A binder for this site has to handle a mixed surface, where strands and loops place hydrophobic side chains next to polar backbone groups and charged residues. Covering the greasy parts is useful, but any polar group buried along the way needs a partner. The target is an archaeal CoA-binding protein, possibly just one domain of it, and the binder is an 89-residue helical minibinder. Every structure and outcome here is a computed prediction, and none was measured at the bench.

Target sequence: MRIAIIGASKNREKFSNKAVRAYKENHHVVFPVNPNEREIEGLACYNSVFEIPLDIDAASIYLPPALGIKVADDIIKKKIKKVYLNPGSESDEIIRKLKKKRIQVLQECSIKAIGIDPEKYK

Starting binder: SEKAFRKLLRKAEKIEKKFEKRVKKIPNPLPEEAAELRRLGRVQLKHGQIAFPFMRNPQDAKAFLRYLARKLKQMAREAREQVKRRLAA

The predicted pose of the binder on its target:
Amino acid sequence: MRIAIIGASKNREKFSNKAVRAYKENHHVVFPVNPNEREIEGLACYNSVFEIPLDIDAASIYLPPALGIKVADDIIKKKIKKVYLNPGSESDEIIRKLKKKRIQVLQECSIKAIGIDPEKYK
Amino acid sequence: SEKAFRKLLRKAEKIEKKFEKRVKKIPNPLPEEAAELRRLGRVQLKHGQIAFPFMRNPQDAKAFLRYLARKLKQMAREAREQVKRRLAA
Repeated sequence: MRIAIIGASKNREKFSNKAVRAYKENHHVVFPVNPNEREIEGLACYNSVFEIPLDIDAASIYLPPALGIKVADDIIKKKIKKVYLNPGSESDEIIRKLKKKRIQVLQECSIKAIGIDPEKYK
Repeated sequence: SEKAFRKLLRKAEKIEKKFEKRVKKIPNPLPEEAAELRRLGRVQLKHGQIAFPFMRNPQDAKAFLRYLARKLKQMAREAREQVKRRLAA
């Protein structure tokens, strides 16, 4: 699966970094998104999900709600149909906005969603 | 197909060669700046090569190679601007 990790971090203690590693190690094509980074965990990092030159199957959001709502527009424009809202990224506004465009919204840890224990990653 | 994959690799190699030429044209970079720029360019290329098997049609491949060329060109331009600002300080 081609997945965008939005709010990816270089900090290996953060769940957004663990998500990059978990998906990469489990045979997914991972697209880290963070406008402040050029590279995360050996992968090219993108300024926005819309900048990614391939269709994306799912997006995983690791942003606070105020920033997440801005990214929702990019997800809609990119025609991504599946979104994980990780703990702390949820808001009624982003959920309503994505669901209005018939995007599947999963309010859960995206690492656990593929059967991986996040505590496996240091 | 195998033939299509090798064609993509050759095109990516041409993009890498153009990037290397742009890095060499940057005036008076610190050695670590040049090394880091080359490393980041390699990261971009390697990430693209990992993505090649997941491309669903020829338009994906063309769009990705065009993006890769633009991104590496932009990275070289930004590095050149950073060197200019440092030398002017």

In the starting model, the binder's helix 2 runs across target V29, F31, L43 and A44, while helix 3 lies against target Y46, P53 and L54. Salt bridges reach target R2, R38, E39 and D57. All mutations are in the binder, and each round is built on and compared with the running best.

Round 1 is R39M+V43S. Binder R39 forms a salt bridge with target E39, and V43 packs against target E39 and L43. The predicted effect on binding is very unfavorable, and the model finds no reliable placement for the binder. Methionine cannot pair with a carboxylate and serine offers little hydrophobic surface, so either could be responsible.

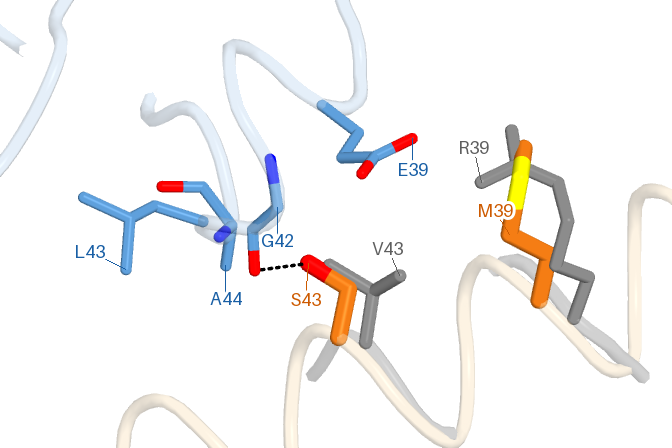
R39M+V43S near target E39, G42, L43 and A44, with old side chains in gray, new ones in orange and target residues in blue. These views use one predicted model apiece and draw its polar contacts as dashes; a bond that most other predictions lack is treated as absent in the text.

Round 2 is Q44N+F64Y+Y67F. Binder Q44 grazes target R38, A44 and C45, F64 rests on target P53 and L54, and Y67 covers target Y46, E51 and P53 while hydrogen bonding to E51. When these go into the starting design, predicted binding improves, and all three are carried forward. N44 only brushes target A44, Y64 sits on target P53, and F67 keeps the tyrosine's packing. Binder K71 gains a hydrogen bond to the backbone of target C45. The bond to target E51 seems dispensable, though no single mutation can take the credit.

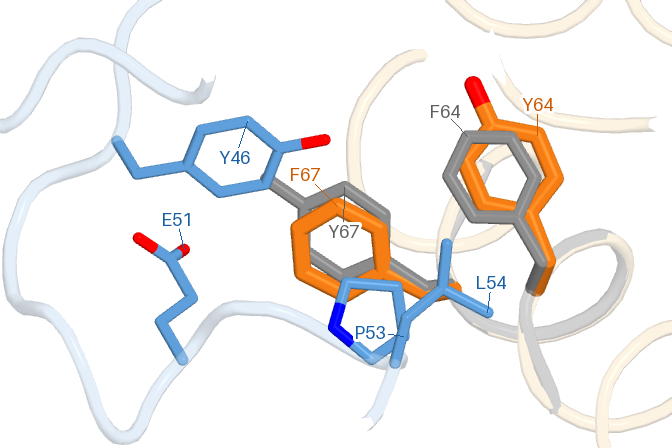
F64Y and Y67F beside target Y46, E51, P53 and L54.

Round 3 is R56K+K62L+Y64F. Binder R56 now pairs with target D55 while sitting near the like charge of target R2, K62 has no steady partner, and Y64 lies on target P53. With these mutations, predicted binding comes out weaker than for the running best. K56 keeps the salt bridge but packs less, L62 stays off the target, and F64 still covers target P53. Such small differences do not identify the cause.

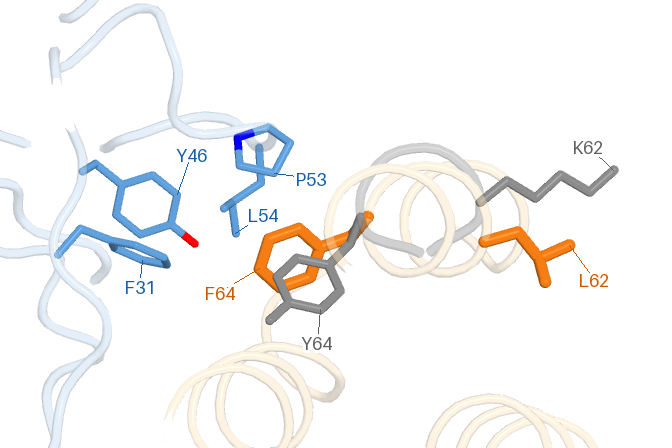
Y64F and K62L, with target F31, Y46, P53 and L54.

Round 4 is L37F+L40F+F67V. Binder L37 skims target R38, L40 packs against it, and F67 spans target Y46, E51 and P53. The computed effect is strongly unfavorable, leaving no trustworthy pose. The added rings may crowd helix 2, or valine may be too short to fill in for the ring on helix 3.

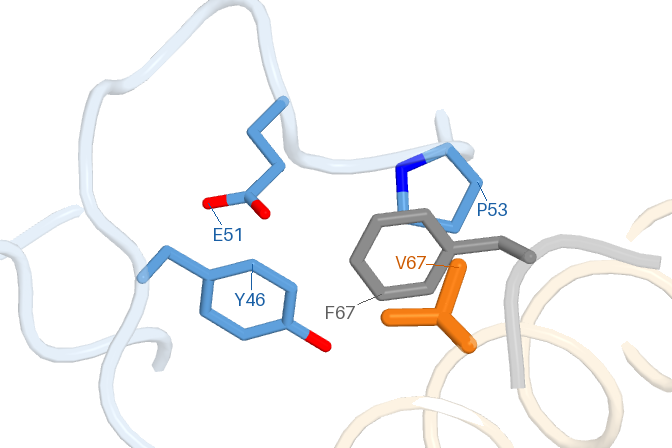
F67V facing target Y46, E51 and P53.

Round 5 is F67I alone, again replacing the ring that spans target Y46, E51 and P53. When it enters the running best, modelled binding weakens. I67 reaches only target P53. Hydrophobicity alone is apparently insufficient: the flat face of phenylalanine or tyrosine covers a breadth that a short, branched side chain cannot.

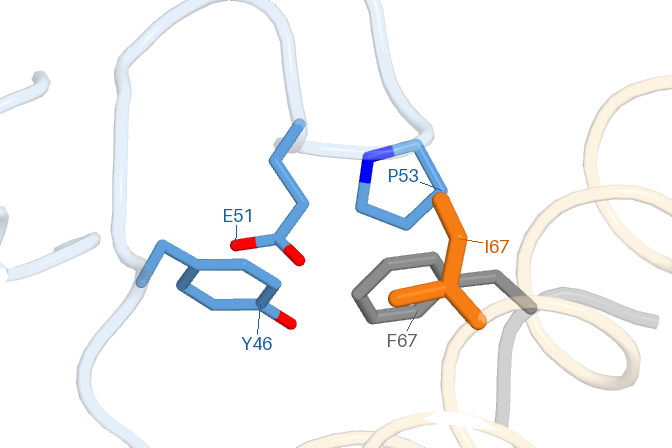
F67I next to target Y46, E51 and P53.

Round 6 is R39N+V43L+F54I. Binder R39 pairs with target E39, V43 touches target E39 and L43, and F54 lies on target R2 and V29. With this set, binding is predicted to be far weaker, and no convincing complex forms. A lost charge and reshaped packing at separate spots are all plausible causes.

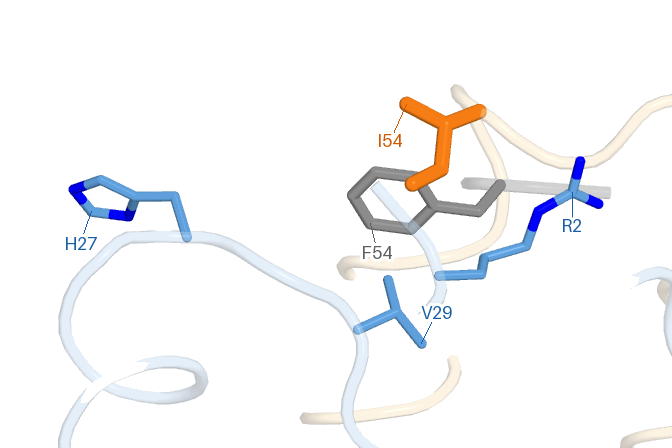
F54I near target R2, H27 and V29.

Round 7 is L40K+F54W+K71F. Binder L40 leans on target R38, F54 on target R2 and V29, and K71 bonds to the backbone of target C45. The expected effect on binding is very unfavorable, with no dependable pose. Lysine would bring a positive charge up against target R38, tryptophan may be too bulky, and phenylalanine cannot donate the side-chain hydrogen bond.

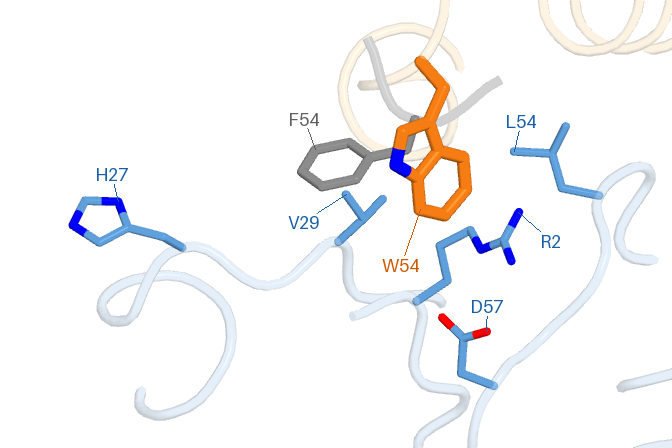
F54W laid onto the earlier design's pose, with target R2, H27, V29, L54 and D57.

Round 8 is V43I, at the valine tucked against target E39 and L43. When it is introduced, predicted binding drops. I43 touches the same residues, so the contacts do not explain the loss. A snug space sized for valine would fit this result and the earlier sets containing serine or leucine, but that is an inference.

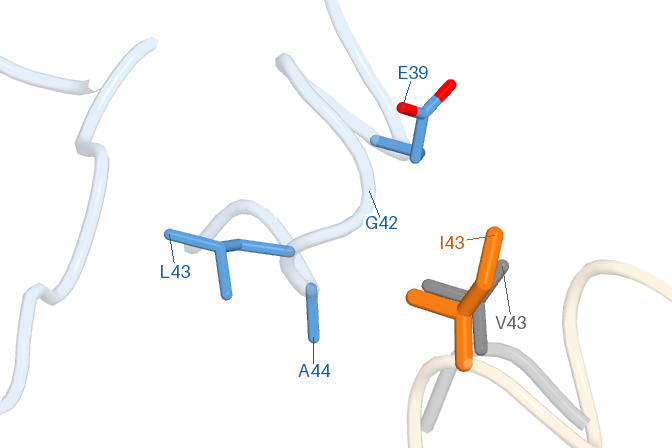
V43I among target E39, G42, L43 and A44.

Round 9 is H47Q. Binder H47 hydrogen bonds to the backbone of target V30 and A44 and packs against target F31, L43 and A44. With glutamine there, computed binding is weaker than for the running best. Q47 keeps the bond to target V30 and the packing on A44, but loses the rest. The rigid imidazole probably holds its nitrogens toward the backbone while presenting a flat packing face, which a flexible amide only partly imitates.

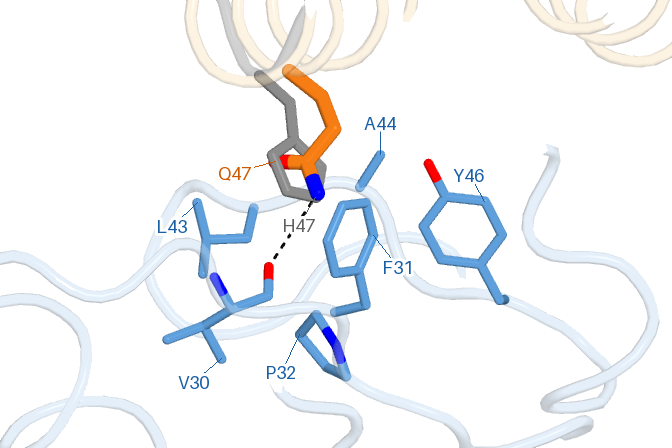
H47Q with target V30, F31, P32, L43, A44 and Y46.

Round 10 is L8F, at a helix 1 position with no steady target contact. The predicted effect is strongly favorable, and this becomes the running best. F8 also stays off the target, yet binder F54 now reaches target M1 and binder Y64 reaches target L54. The larger side chain may adjust packing within the helical bundle and so present the binding face better.

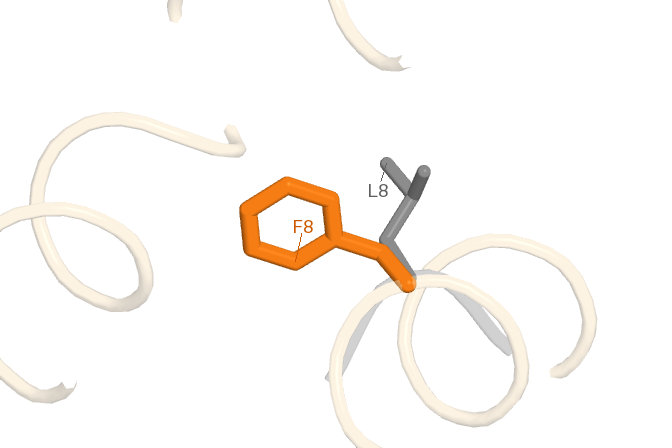
L8F, with no target residue close enough to draw.

Round 11 is L37I+H47F. Binder L37 makes only glancing contact with target R38, while H47 bonds to the backbone of target V30 and A44. When this pair is introduced, modelled binding weakens severely and the binder has no well-defined position. Phenylalanine retains a ring but would leave those backbone groups without partners. That makes it the likelier culprit, although L37I is not tested separately.

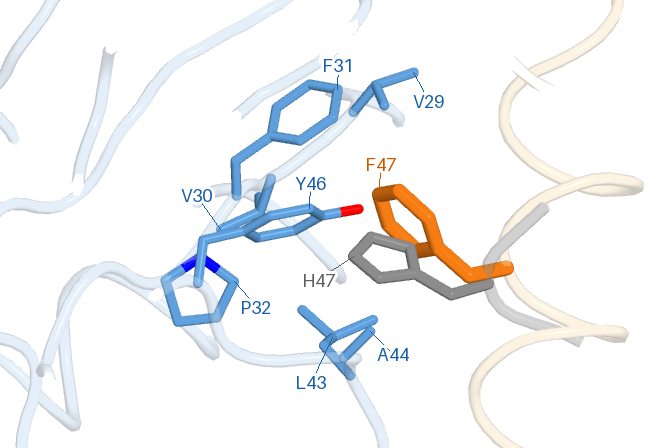
H47F with target V29, V30, F31, P32, L43, A44 and Y46.

Round 12 is H47I+Y64F, replacing the same backbone-bonding histidine and the tyrosine on target P53 and L54. With these, predicted binding falls far below the running best, and no credible pose emerges. Position 64 held phenylalanine in the starting complex, so suspicion falls mainly on isoleucine, which has neither the ring nor the polar atoms of histidine.

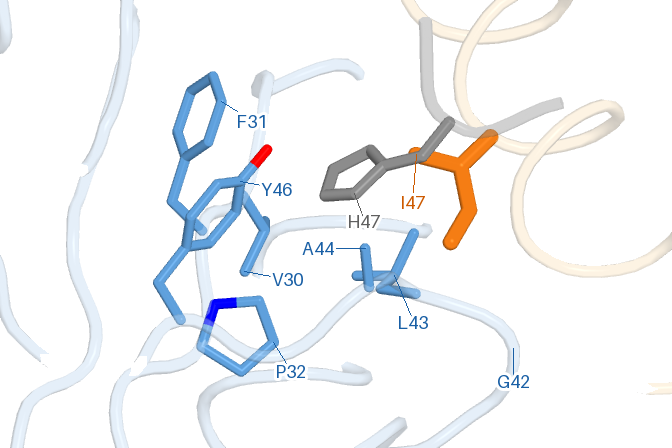
H47I with target V30, F31, P32, G42, L43, A44 and Y46.

Round 13 is A12Q+G48A, in helices 1 and 2, where neither original residue has a steady target contact. The computed effect is favorable, and both mutations are kept. The new side chains also stay off the target, while binder V43 gains contact with target A44 and binder F67 loses contact with target E51. Alanine favors a helix more than glycine does and could steady the segment carrying H47, but Q12 may contribute too.

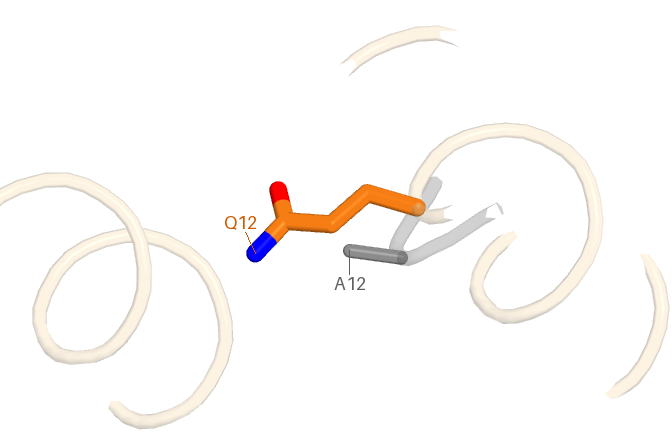
A12Q, with no target residue near enough to show.

Round 14 is H47N+F54H. Binder H47 bridges the backbone of target V30 and A44, and F54 now covers target M1, R2, H28 and V29. When the pair goes in, expected binding is greatly weakened. N47 bonds to and packs on target A44 only. H54 stays on target R2 and V29, with a backbone hydrogen bond to R2, but loses M1 and H28. Binder F67 regains target E51. Both replacements seem too small to cover their patches.

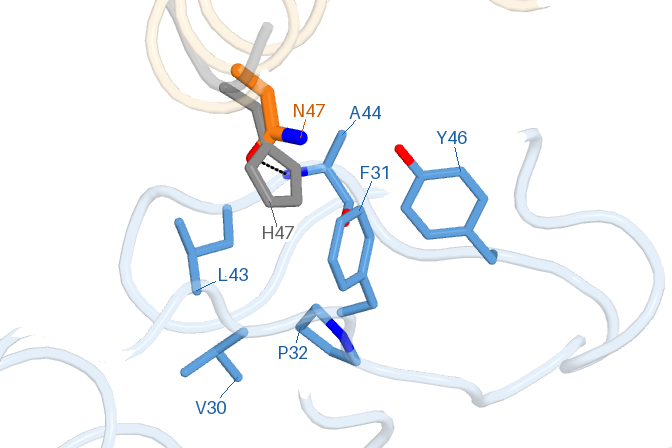
H47N with target V30, F31, P32, L43, A44 and Y46.

Round 15 is K71F alone. In the current running best, this lysine only brushes target A44, C45 and Y46. With phenylalanine, predicted binding comes out weaker. F71 makes no steady contact. A flexible, polar side chain probably suits this rim, where it can reach the backbone or solvent and a ring finds nothing to lie on.

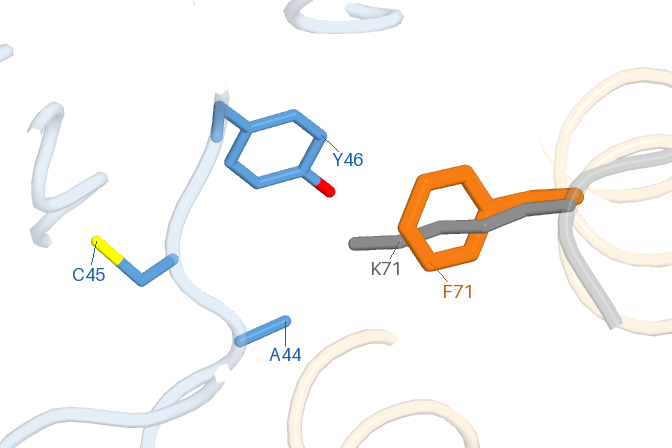
K71F near target A44, C45 and Y46.

Round 16 is H47L+M55R+K71F. Binder H47 holds the backbone of target V30 and A44, M55 packs on target L54, and K71 skirts target A44, C45 and Y46. The modelled effect is very unfavorable, with no reliable docking. K71F is already costly alone, leucine cannot make histidine's hydrogen bonds, and arginine puts a charge at a hydrophobic contact.

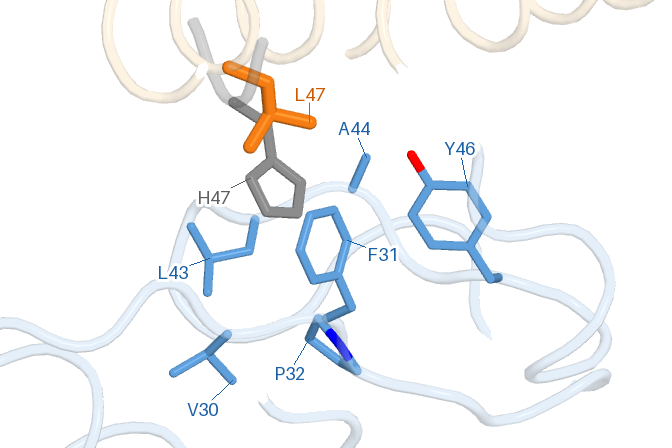
H47L laid onto the earlier design's pose, with target V30, F31, P32, L43, A44 and Y46.

Round 17 is F54L, replacing the ring across target M1, R2, H28 and V29. When it is introduced, predicted binding weakens. The leucine touches only target R2 and V29. Binder I50 picks up target V29, but binder R56 loses its salt bridge to target D57 and binder D60 comes off target L54. Phenylalanine seems to have the right breadth here, and may also help position the following loop.

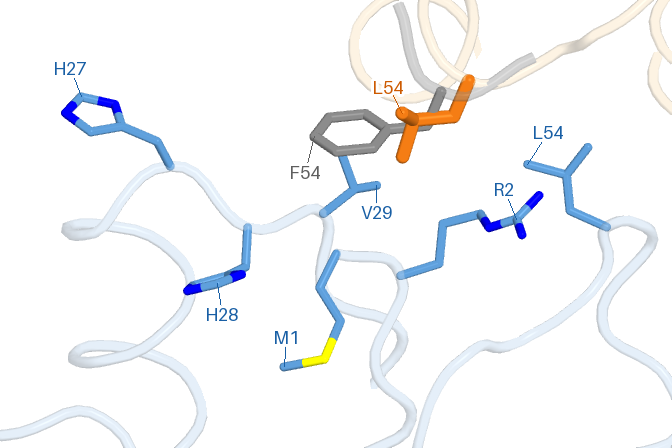
F54L with target M1, R2, H27, H28, V29 and L54.

Round 18 is H47I+M55I+Y64V. Binder H47 bonds to target V30 and A44, M55 touches target L54, and Y64 now covers target F31, P53 and L54. With these mutations, computed binding is far weaker and no pose is convincing. Losing the backbone bonds and the broad aromatic face could each matter, and the share of M55I is unknown.

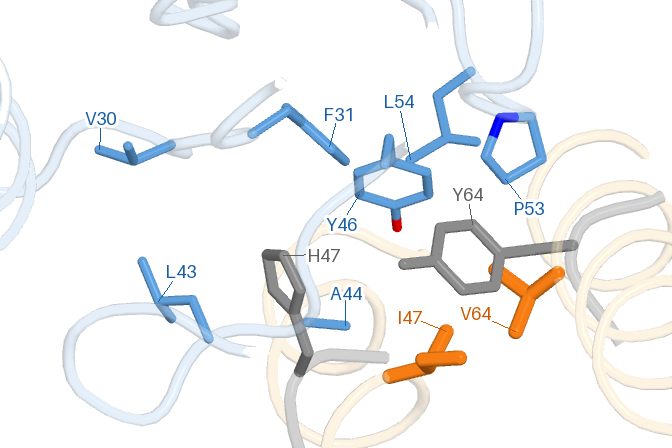
H47I and Y64V with target V30, F31, L43, A44, Y46, P53 and L54.

The best design overall comes from round 13 and carries L8F+A12Q+Q44N+G48A+F64Y+Y67F. It is predicted to bind far better than the start, with a confidently modelled interface.

Its sequence: SEKAFRKFLRKQEKIEKKFEKRVKKIPNPLPEEAAELRRLGRVNLKHAQIAFPFMRNPQDAKAYLRFLARKLKQMAREAREQVKRRLAA

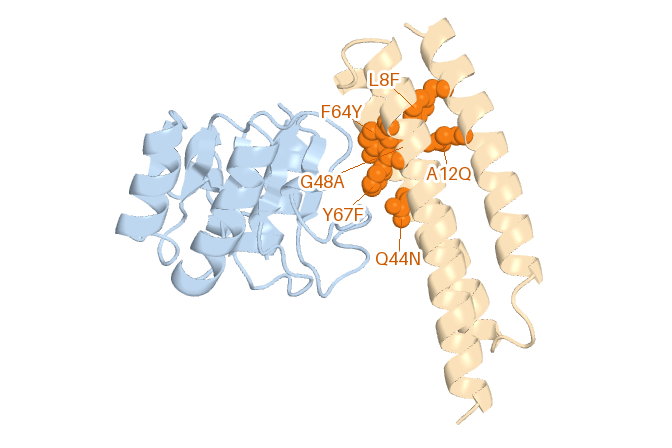
The whole final complex, with the target in pale blue, the binder in pale orange and side chains that differ from the start as orange spheres.

For this target, the predictions favor histidine at binder position 47, bonding to the backbone of target V30 and A44 while packing on F31 and L43. Around it they favor binder V43 against target L43, binder F54 over target M1, R2, H28 and V29, and aromatic rings at binder 64 and 67 flanking target P53. The best model also keeps binder R39, L40, M55 and R56 against target E39, R38, L54 and D57 respectively, though these were only mutated in combinations. Behind the interface, F8 is favored, as is Q12 together with A48.

The predictions argue against nonpolar or amide replacements for binder H47, aliphatic side chains at 54 or 67, extra bulk at 43, and phenylalanine at 71. They favor preserving the fit of the contact residues while improving the helices that support them.